Biochemist: Which surface of the target, a DUF3263 domain-containing protein, does this nanobody cover?

Target sequence: MGVTVPYMEPGELAERERSILALERRGFTGPGAKERAIREELGLAPVRYYQLLNALLDDPRALAADPVTVNRLRRVRQSRRTER

Starting nanobody: QVQLVETGGGLVQTGGSLRLSCKASGRTSGIRAMGWFRQAPGKERDFVAKIFSISSTTTYADSVKGRFTISRDNASNMVYLLMNNLKPEDTAVYYCAATRRQSDDLNSEKDYDYWGQGTQVTVSS

Predicted structure:
């Protein structure tokens, strides 16, 4: 059993990860438009999408690739954790 | 079914510039990447550049990095290749290509399902 993953350049994200960040940069109009984009453009169930997004927000490669989006979403996540 | 039509080819002197355009029409939803390939007489069709539809991430062949820029306009279903500092070795028929395949490595002719008819670029010395 190997623990080796395919080598990726430092700071390089896979297309799915880049696509998640790109989708977070988009504006959406109307209720459910983002959920439809997640399902139809990325082929992901919304629960899976947000699991991947949450992991991505803790990934240094994601911060390097899109610091504006990652920092914004980290602030949103932090606000939700402190508003109980 | 996707149709791709290239325009913008022509004759240009060494050091010159051209912009190629590719209009995609038909059933374009689900296209994962679009790109450019080129074929000189007697050679294989070589990868030039690609752009991913969702992320807009771009990739270039080493021979064109710093000189060529691929871009796209989602509203018009157009993909462009701006070619600066052209050299005689850039002379080729340039083909627009598109794929629905979900992969990070779409750099080979076999990875692309849809092709244009090609446009000739000739760079004179």
């Amino acid at each position: 059993m190997g623990v080796t993953v395919p080598y990726m350049e430092p700071g390089e994200l896979a297309e799915r990860e880049r696509s998640i960040l790109a989708l977070e940069r988009r504006g959406f109009t109307g209720p459910g438009a983002k959920e439809r984009a997640i399902r139809e453009e990325l082929g992901l169930a919304p629960v899976r999408y947000y699991q991947l997004l949450n992991a991505l927000l803790d990934d240094p490669r994601a911060l390097a690739a899109d610091p504006v989006t990652v920092n914004r979403l980290r602030r949103v996540r932090q606000s939700r954790r402190t508003e109980r | 079914q996707v149709q791709l039509v290239e325009t913008g080819g022509g004759l240009v002197q060494t050091g010159g510039s051209l912009r190629l355009s590719c209009k995609a029409s038909g059933r374009t939803s689900g296209i994962r990447a679009m790109g450019w390939f080129r074929q000189a007489p007697g050679k294989e069709r070589d990868f030039v550049a690609k752009i991913f539809s969702i992320s807009s991430t771009t990739t270039y062949a080493d021979s064109v990095k710093g000189r060529f820029t691929i871009s796209r306009d989602n509203a018009s279903n157009m993909v462009y290749l701006l070619m600066n500092n052209l050299k005689p070795e850039d002379t080729a028929v340039y083909y627009c290509a598109a794929t629905r395949r979900q992969s990070d490595d779409l750099n080979s002719e076999k990875d692309y399902d849809y092709w244009g008819q090609g446009t000739q670029v000739t760079v004179s010395s």

Structural biologist: A mostly helical patch, including the target's charged E15, R18 and E41 and its hydrophobic L42. The nanobody reaches it with R32 in CDR1, F52, I54, S55 and T57 in CDR2, and D104 in CDR3, numbered sequentially along the chain. All structures and outcomes here are computed predictions, with no binding measured.

Biochemist: What does the replacement T57I do in CDR2?

Structural biologist: It is predicted to be harmful. T57 lies against the target's R18 and hydrogen-bonds to it. Isoleucine has no hydroxyl for that bond, which may be why this design cannot be placed reliably. Threonine stays.

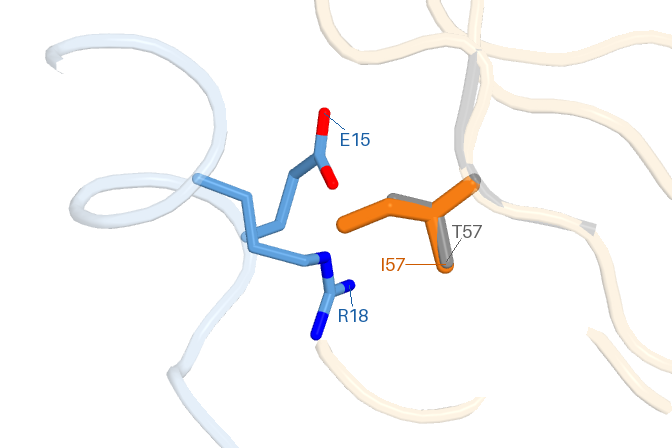
T57I overlaid on the earlier pose near target E15 and R18, with the old side chain gray, the new one orange and target residues blue. In every panel, a dashed line is a polar contact in that particular model; a bond that most other predictions lack is treated as absent in the text.

Biochemist: And R32N together with I54W?

Structural biologist: That design scores far below the start. R32 hydrogen-bonds to the backbone of target E41, while I54 rests against target S19, E41 and L42. No dependable pose remains afterwards. Asparagine may be too short or tryptophan too bulky, but their effects cannot be separated.

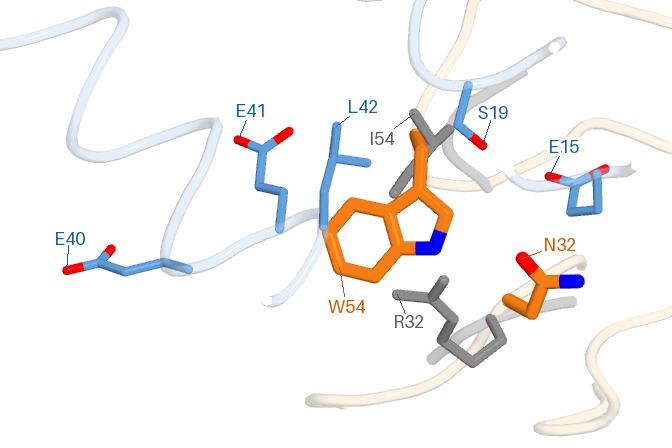
I54W and R32N with target E15, S19, E40, E41 and L42.

Biochemist: What about I54V alone?

Structural biologist: Computed binding goes up. Valine touches the same target residues, S19, E41 and L42, so the contacts don't explain the gain. Perhaps a branched side chain one carbon smaller fits more comfortably. This becomes the best design so far.

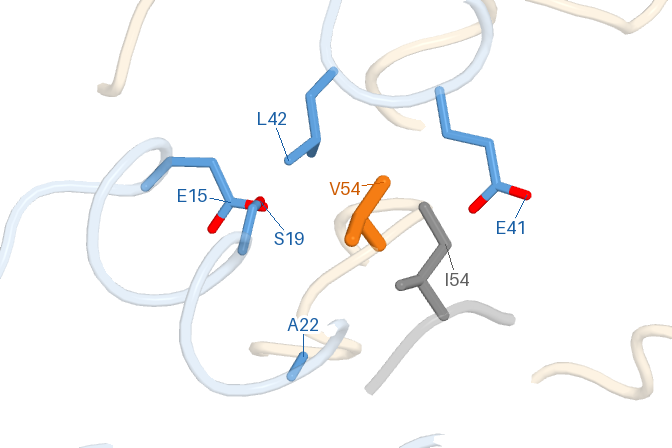
I54V among target S19, A22, E41 and L42.

Biochemist: Building on that, how do F52Y and S103I fare?

Structural biologist: The modelled interface deteriorates. Either ring at 52 lies against target E15, and neither residue at 103, in CDR3, keeps a steady contact. Yet the nanobody shifts, and its D104 loses the packing on target A14, the hydrogen bond to E15's backbone and the salt bridge with R18. Either replacement could be responsible, and neither is kept.

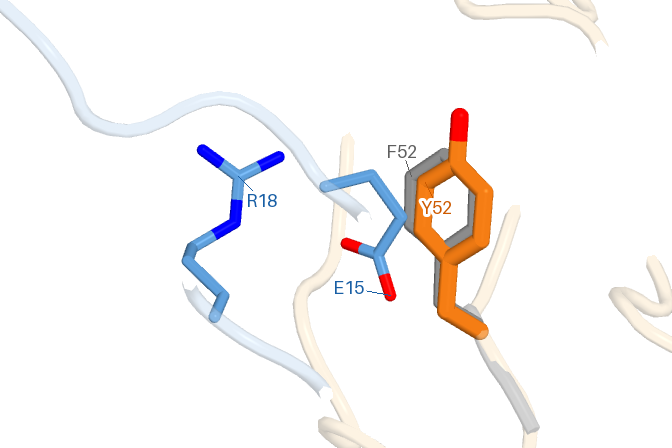
F52Y beside target E15 and R18.

Biochemist: What happens with R32Y and S55P?

Structural biologist: Computed binding goes down sharply, and the pose becomes uncertain. R32's bond to the target backbone is at stake, as are S55's hydrogen bond to target E15 and its packing against R18. Proline lacks a hydroxyl and constrains the loop, although the tyrosine could also be at fault.

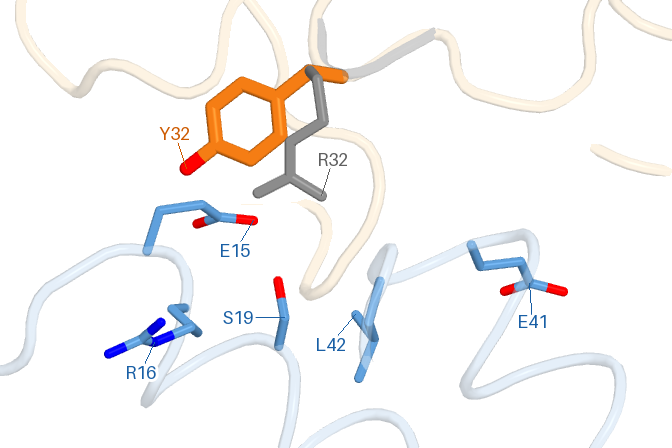
R32Y overlaid on the earlier pose near target E15, S19, E41 and L42.

Biochemist: And F52D with T58V, both in CDR2?

Structural biologist: The pair is predicted to be very harmful, leaving no convincing placement. T58 has no lasting target contact, whereas F52 leans on target E15. Aspartate would put a negative charge beside that glutamate, so repulsion is plausible, though T58V may contribute.

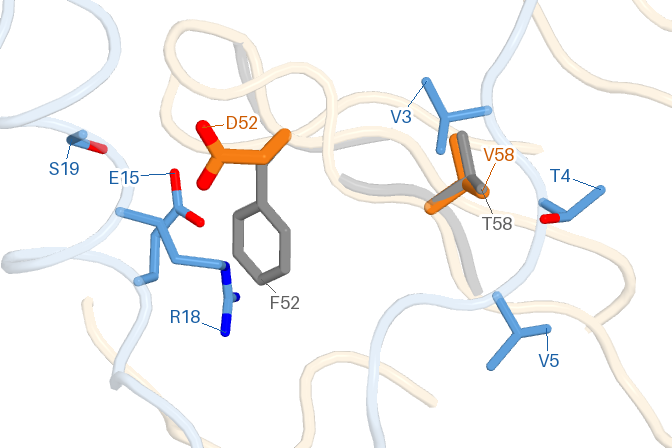
T58V and F52D overlaid on the earlier pose near target V3, T4, V5, E15 and R18.

Biochemist: In CDR3, what comes of Q102L and N107Y?

Structural biologist: The modelled interface improves. Q102 only grazes target L42, but leucine settles against target E15 and R16, whose side chains offer nonpolar stems beneath their charged tips. Position 107 has no steady contact before or after. The pose shifts, and the nanobody's S55 gains a backbone hydrogen bond to target E15. The contacts suggest a role for leucine without proving it, and both replacements carry forward.

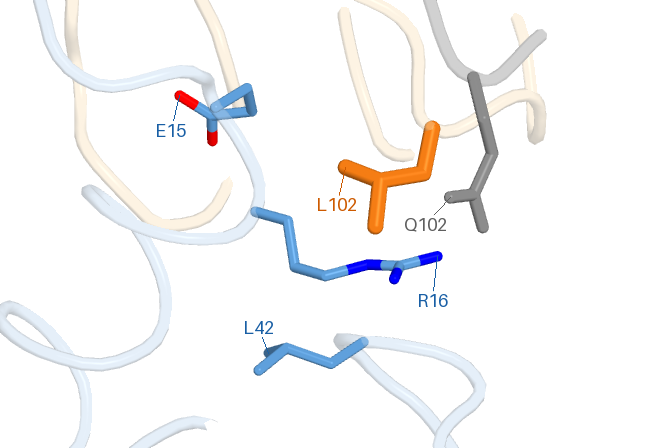
Q102L with target E15, R16 and L42.

Biochemist: What if L102Y follows?

Structural biologist: It scores below the best design so far. Tyrosine still touches target R16 and adds a hydrogen bond to its backbone, but gives up the packing on E15. The new bond apparently does not make up for leucine's fit, so L102 stays.

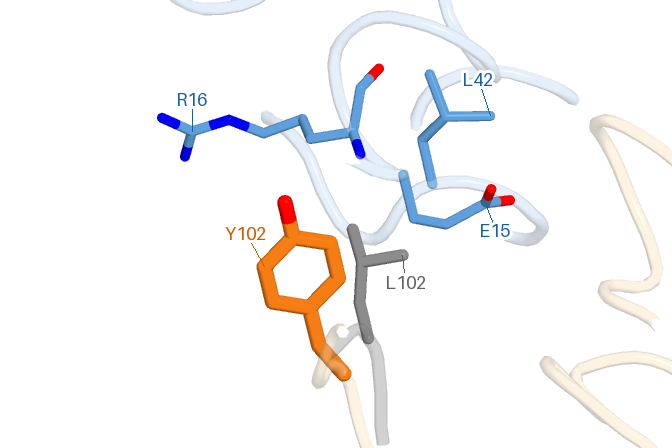
L102Y with target E15, R16 and L42.

Biochemist: How about D104N, in the same loop?

Structural biologist: Computed binding goes down a long way. Asparagine keeps the contact with target A14 and the bond to E15's backbone, and reaches M8. However, the salt bridge with target R18 and the packing on E15 disappear, as does the nanobody's S55 backbone bond. Since the two side chains are nearly the same size, the negative charge probably matters.

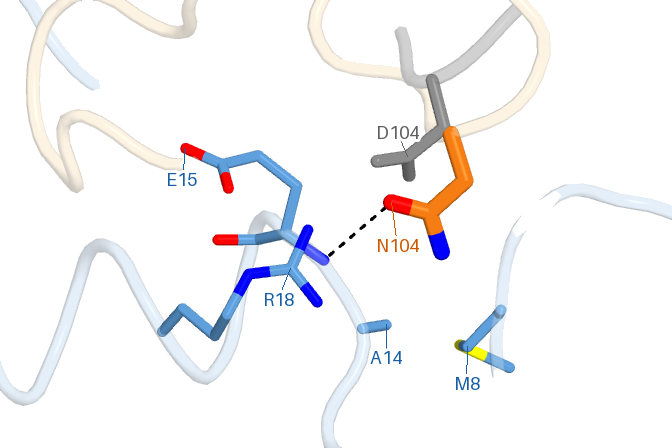
D104N with target M8, A14, E15 and R18.

Biochemist: What does G30R do when combined with F52Y?

Structural biologist: Together they are predicted to be helpful, and both are kept. In CDR1, G30 hardly reaches target E40, whereas arginine lies against it and forms a salt bridge. Y52 rests on target E15 as phenylalanine does. The nanobody's S29 gains a hydrogen bond to target E40, R32 packs against target E41, and V54 reaches target L23, although the S55 backbone bond goes. F52Y also appears in a design that scores lower, so the new charge pair is the likelier cause, but neither replacement is seen alone.

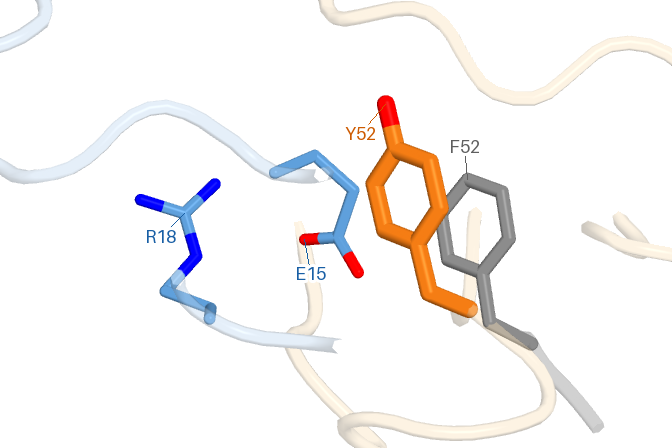
F52Y next to target E15 and R18.

Biochemist: And Y107F on top of that?

Structural biologist: It is predicted to be harmless, scoring about the same. By now Y107 sits against target P6, and phenylalanine does too, suggesting that the hydroxyl is dispensable. The nanobody's V54 loses touch with target L23. With no clear gain, tyrosine stays.

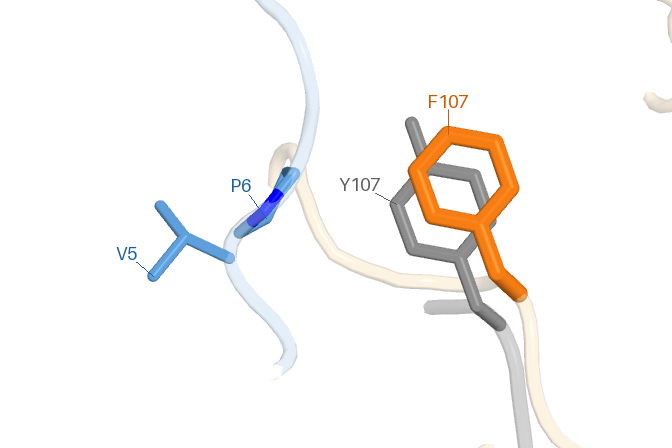
Y107F beside target V5 and P6.

Biochemist: Back in CDR2, what about S55K with T59Y?

Structural biologist: This design scores far below the best design so far and has no trustworthy pose. T59 makes no steady contact, but S55 sits against target R18 while bonding to E15. A long, positive lysine might crowd or repel that arginine, though T59Y cannot be excluded.

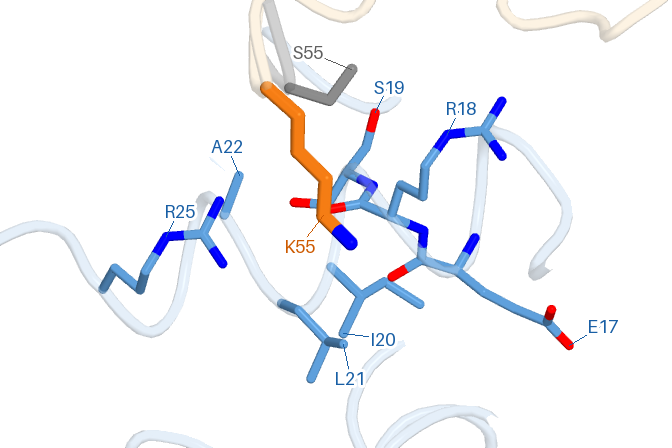
S55K overlaid on the earlier pose near target R18, S19, A22 and R25.

Biochemist: How do Y52K and Y107V fare?

Structural biologist: The modelled interface deteriorates badly, with no reliable placement. The rings that cover target E15 and P6 vanish together. Lysine could in principle pair with the glutamate, but here it seems unable to offset the lost aromatic packing.

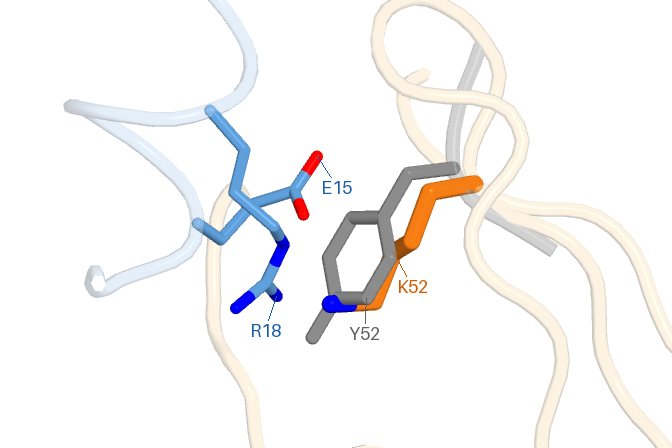
Y52K beside target E15 and R18.

Biochemist: What about S29T with D104E?

Structural biologist: They are predicted to be very harmful. Glutamate retains aspartate's contacts, including the salt bridge with target R18, and adds M8. The losses are mainly in CDR1: T29 merely brushes target E40 and E41, without serine's hydrogen bond, and R30 loses its packing and salt bridge with E40. V54 also leaves target L23. Either threonine's extra methyl or glutamate's extra length could disturb the fit.

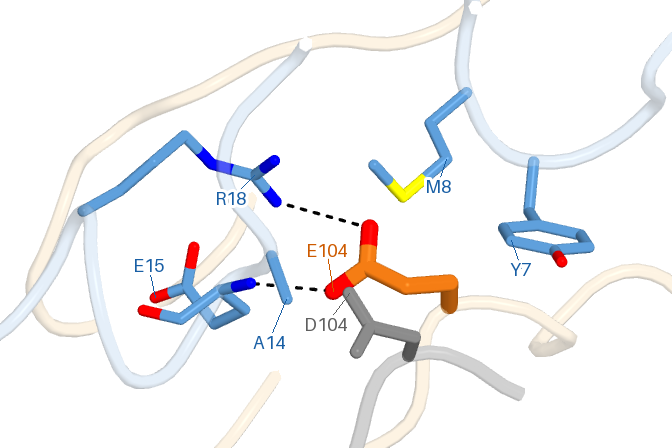
D104E with target M8, A14, E15 and R18.

Biochemist: How does L102Y behave now that the nanobody has R30 and Y52?

Structural biologist: Computed binding goes down steeply. Leucine now touches target L42 as well as E15 and R16. Tyrosine keeps the latter two and hydrogen-bonds to target S19, but loses L42. The nanobody moves, separating its S29 from target E40 and its V54 from target L23. In both settings, the larger ring seems to fit less well despite an added hydrogen bond.

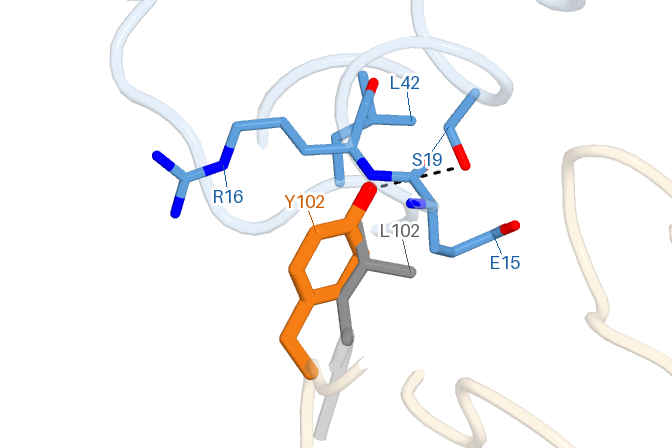
L102Y with target E15, R16, S19 and L42.

Biochemist: And S55H by itself?

Structural biologist: It scores far below the best design so far, and no pose is convincing. Serine's small hydroxyl group bonds to target E15 right beside R18, where a histidine ring probably lacks room. That would also fit the designs containing proline or lysine here.

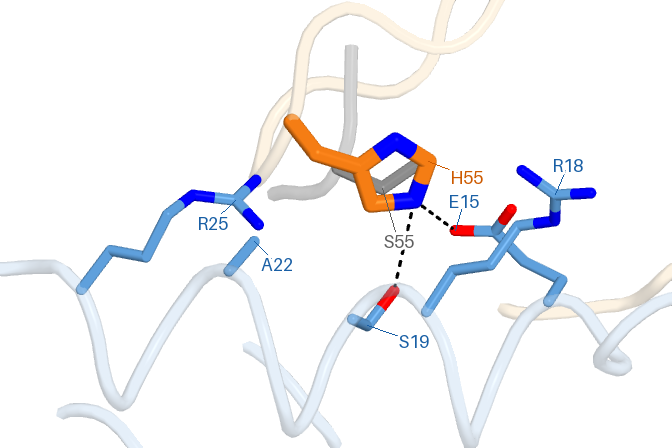
S55H near target E15, R18, S19, A22 and R25.

Biochemist: Which design comes out best overall?

Structural biologist: The one carrying G30R, F52Y, I54V, Q102L and N107Y. It scores far above the start, with a confidently predicted interface.

Final nanobody: QVQLVETGGGLVQTGGSLRLSCKASGRTSRIRAMGWFRQAPGKERDFVAKIYSVSSTTTYADSVKGRFTISRDNASNMVYLLMNNLKPEDTAVYYCAATRRLSDDLYSEKDYDYWGQGTQVTVSS

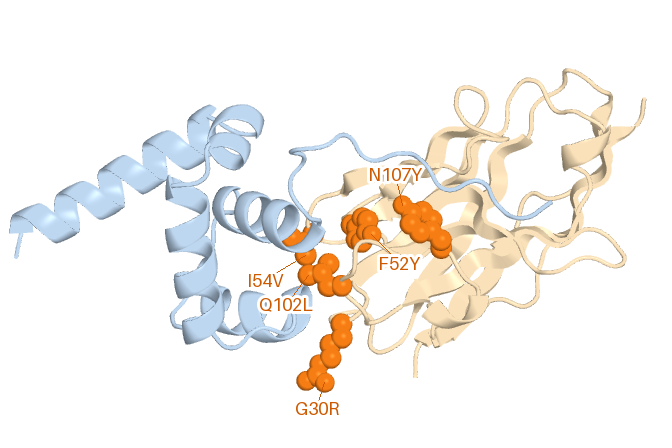
The final complex, with the target pale blue, the nanobody pale orange and side chains that differ from the start as orange spheres.

Biochemist: So what does this target want from a binder?

Structural biologist: Around target E15 and R18, the predictions favor short polar side chains: serine at 55, threonine at 57 and a negatively charged aspartate at 104, alongside an aromatic ring at 52. Around target E40 and E41, they favor serine at 29 and arginines at 30 and 32, though that evidence comes from paired replacements. Modest aliphatic residues supply packing, with valine at 54 against target S19, L23, E41 and L42, and leucine at 102 against target E15, R16 and L42. Either tyrosine or phenylalanine at 107 covers target P6.

The predictions argue against tyrosine at 102, bulk at 55, and losing the hydroxyl at 57 or the charge at 104. Less directly, they disfavor charged residues at 52, tryptophan at 54, and enlarging 29 and 104 together.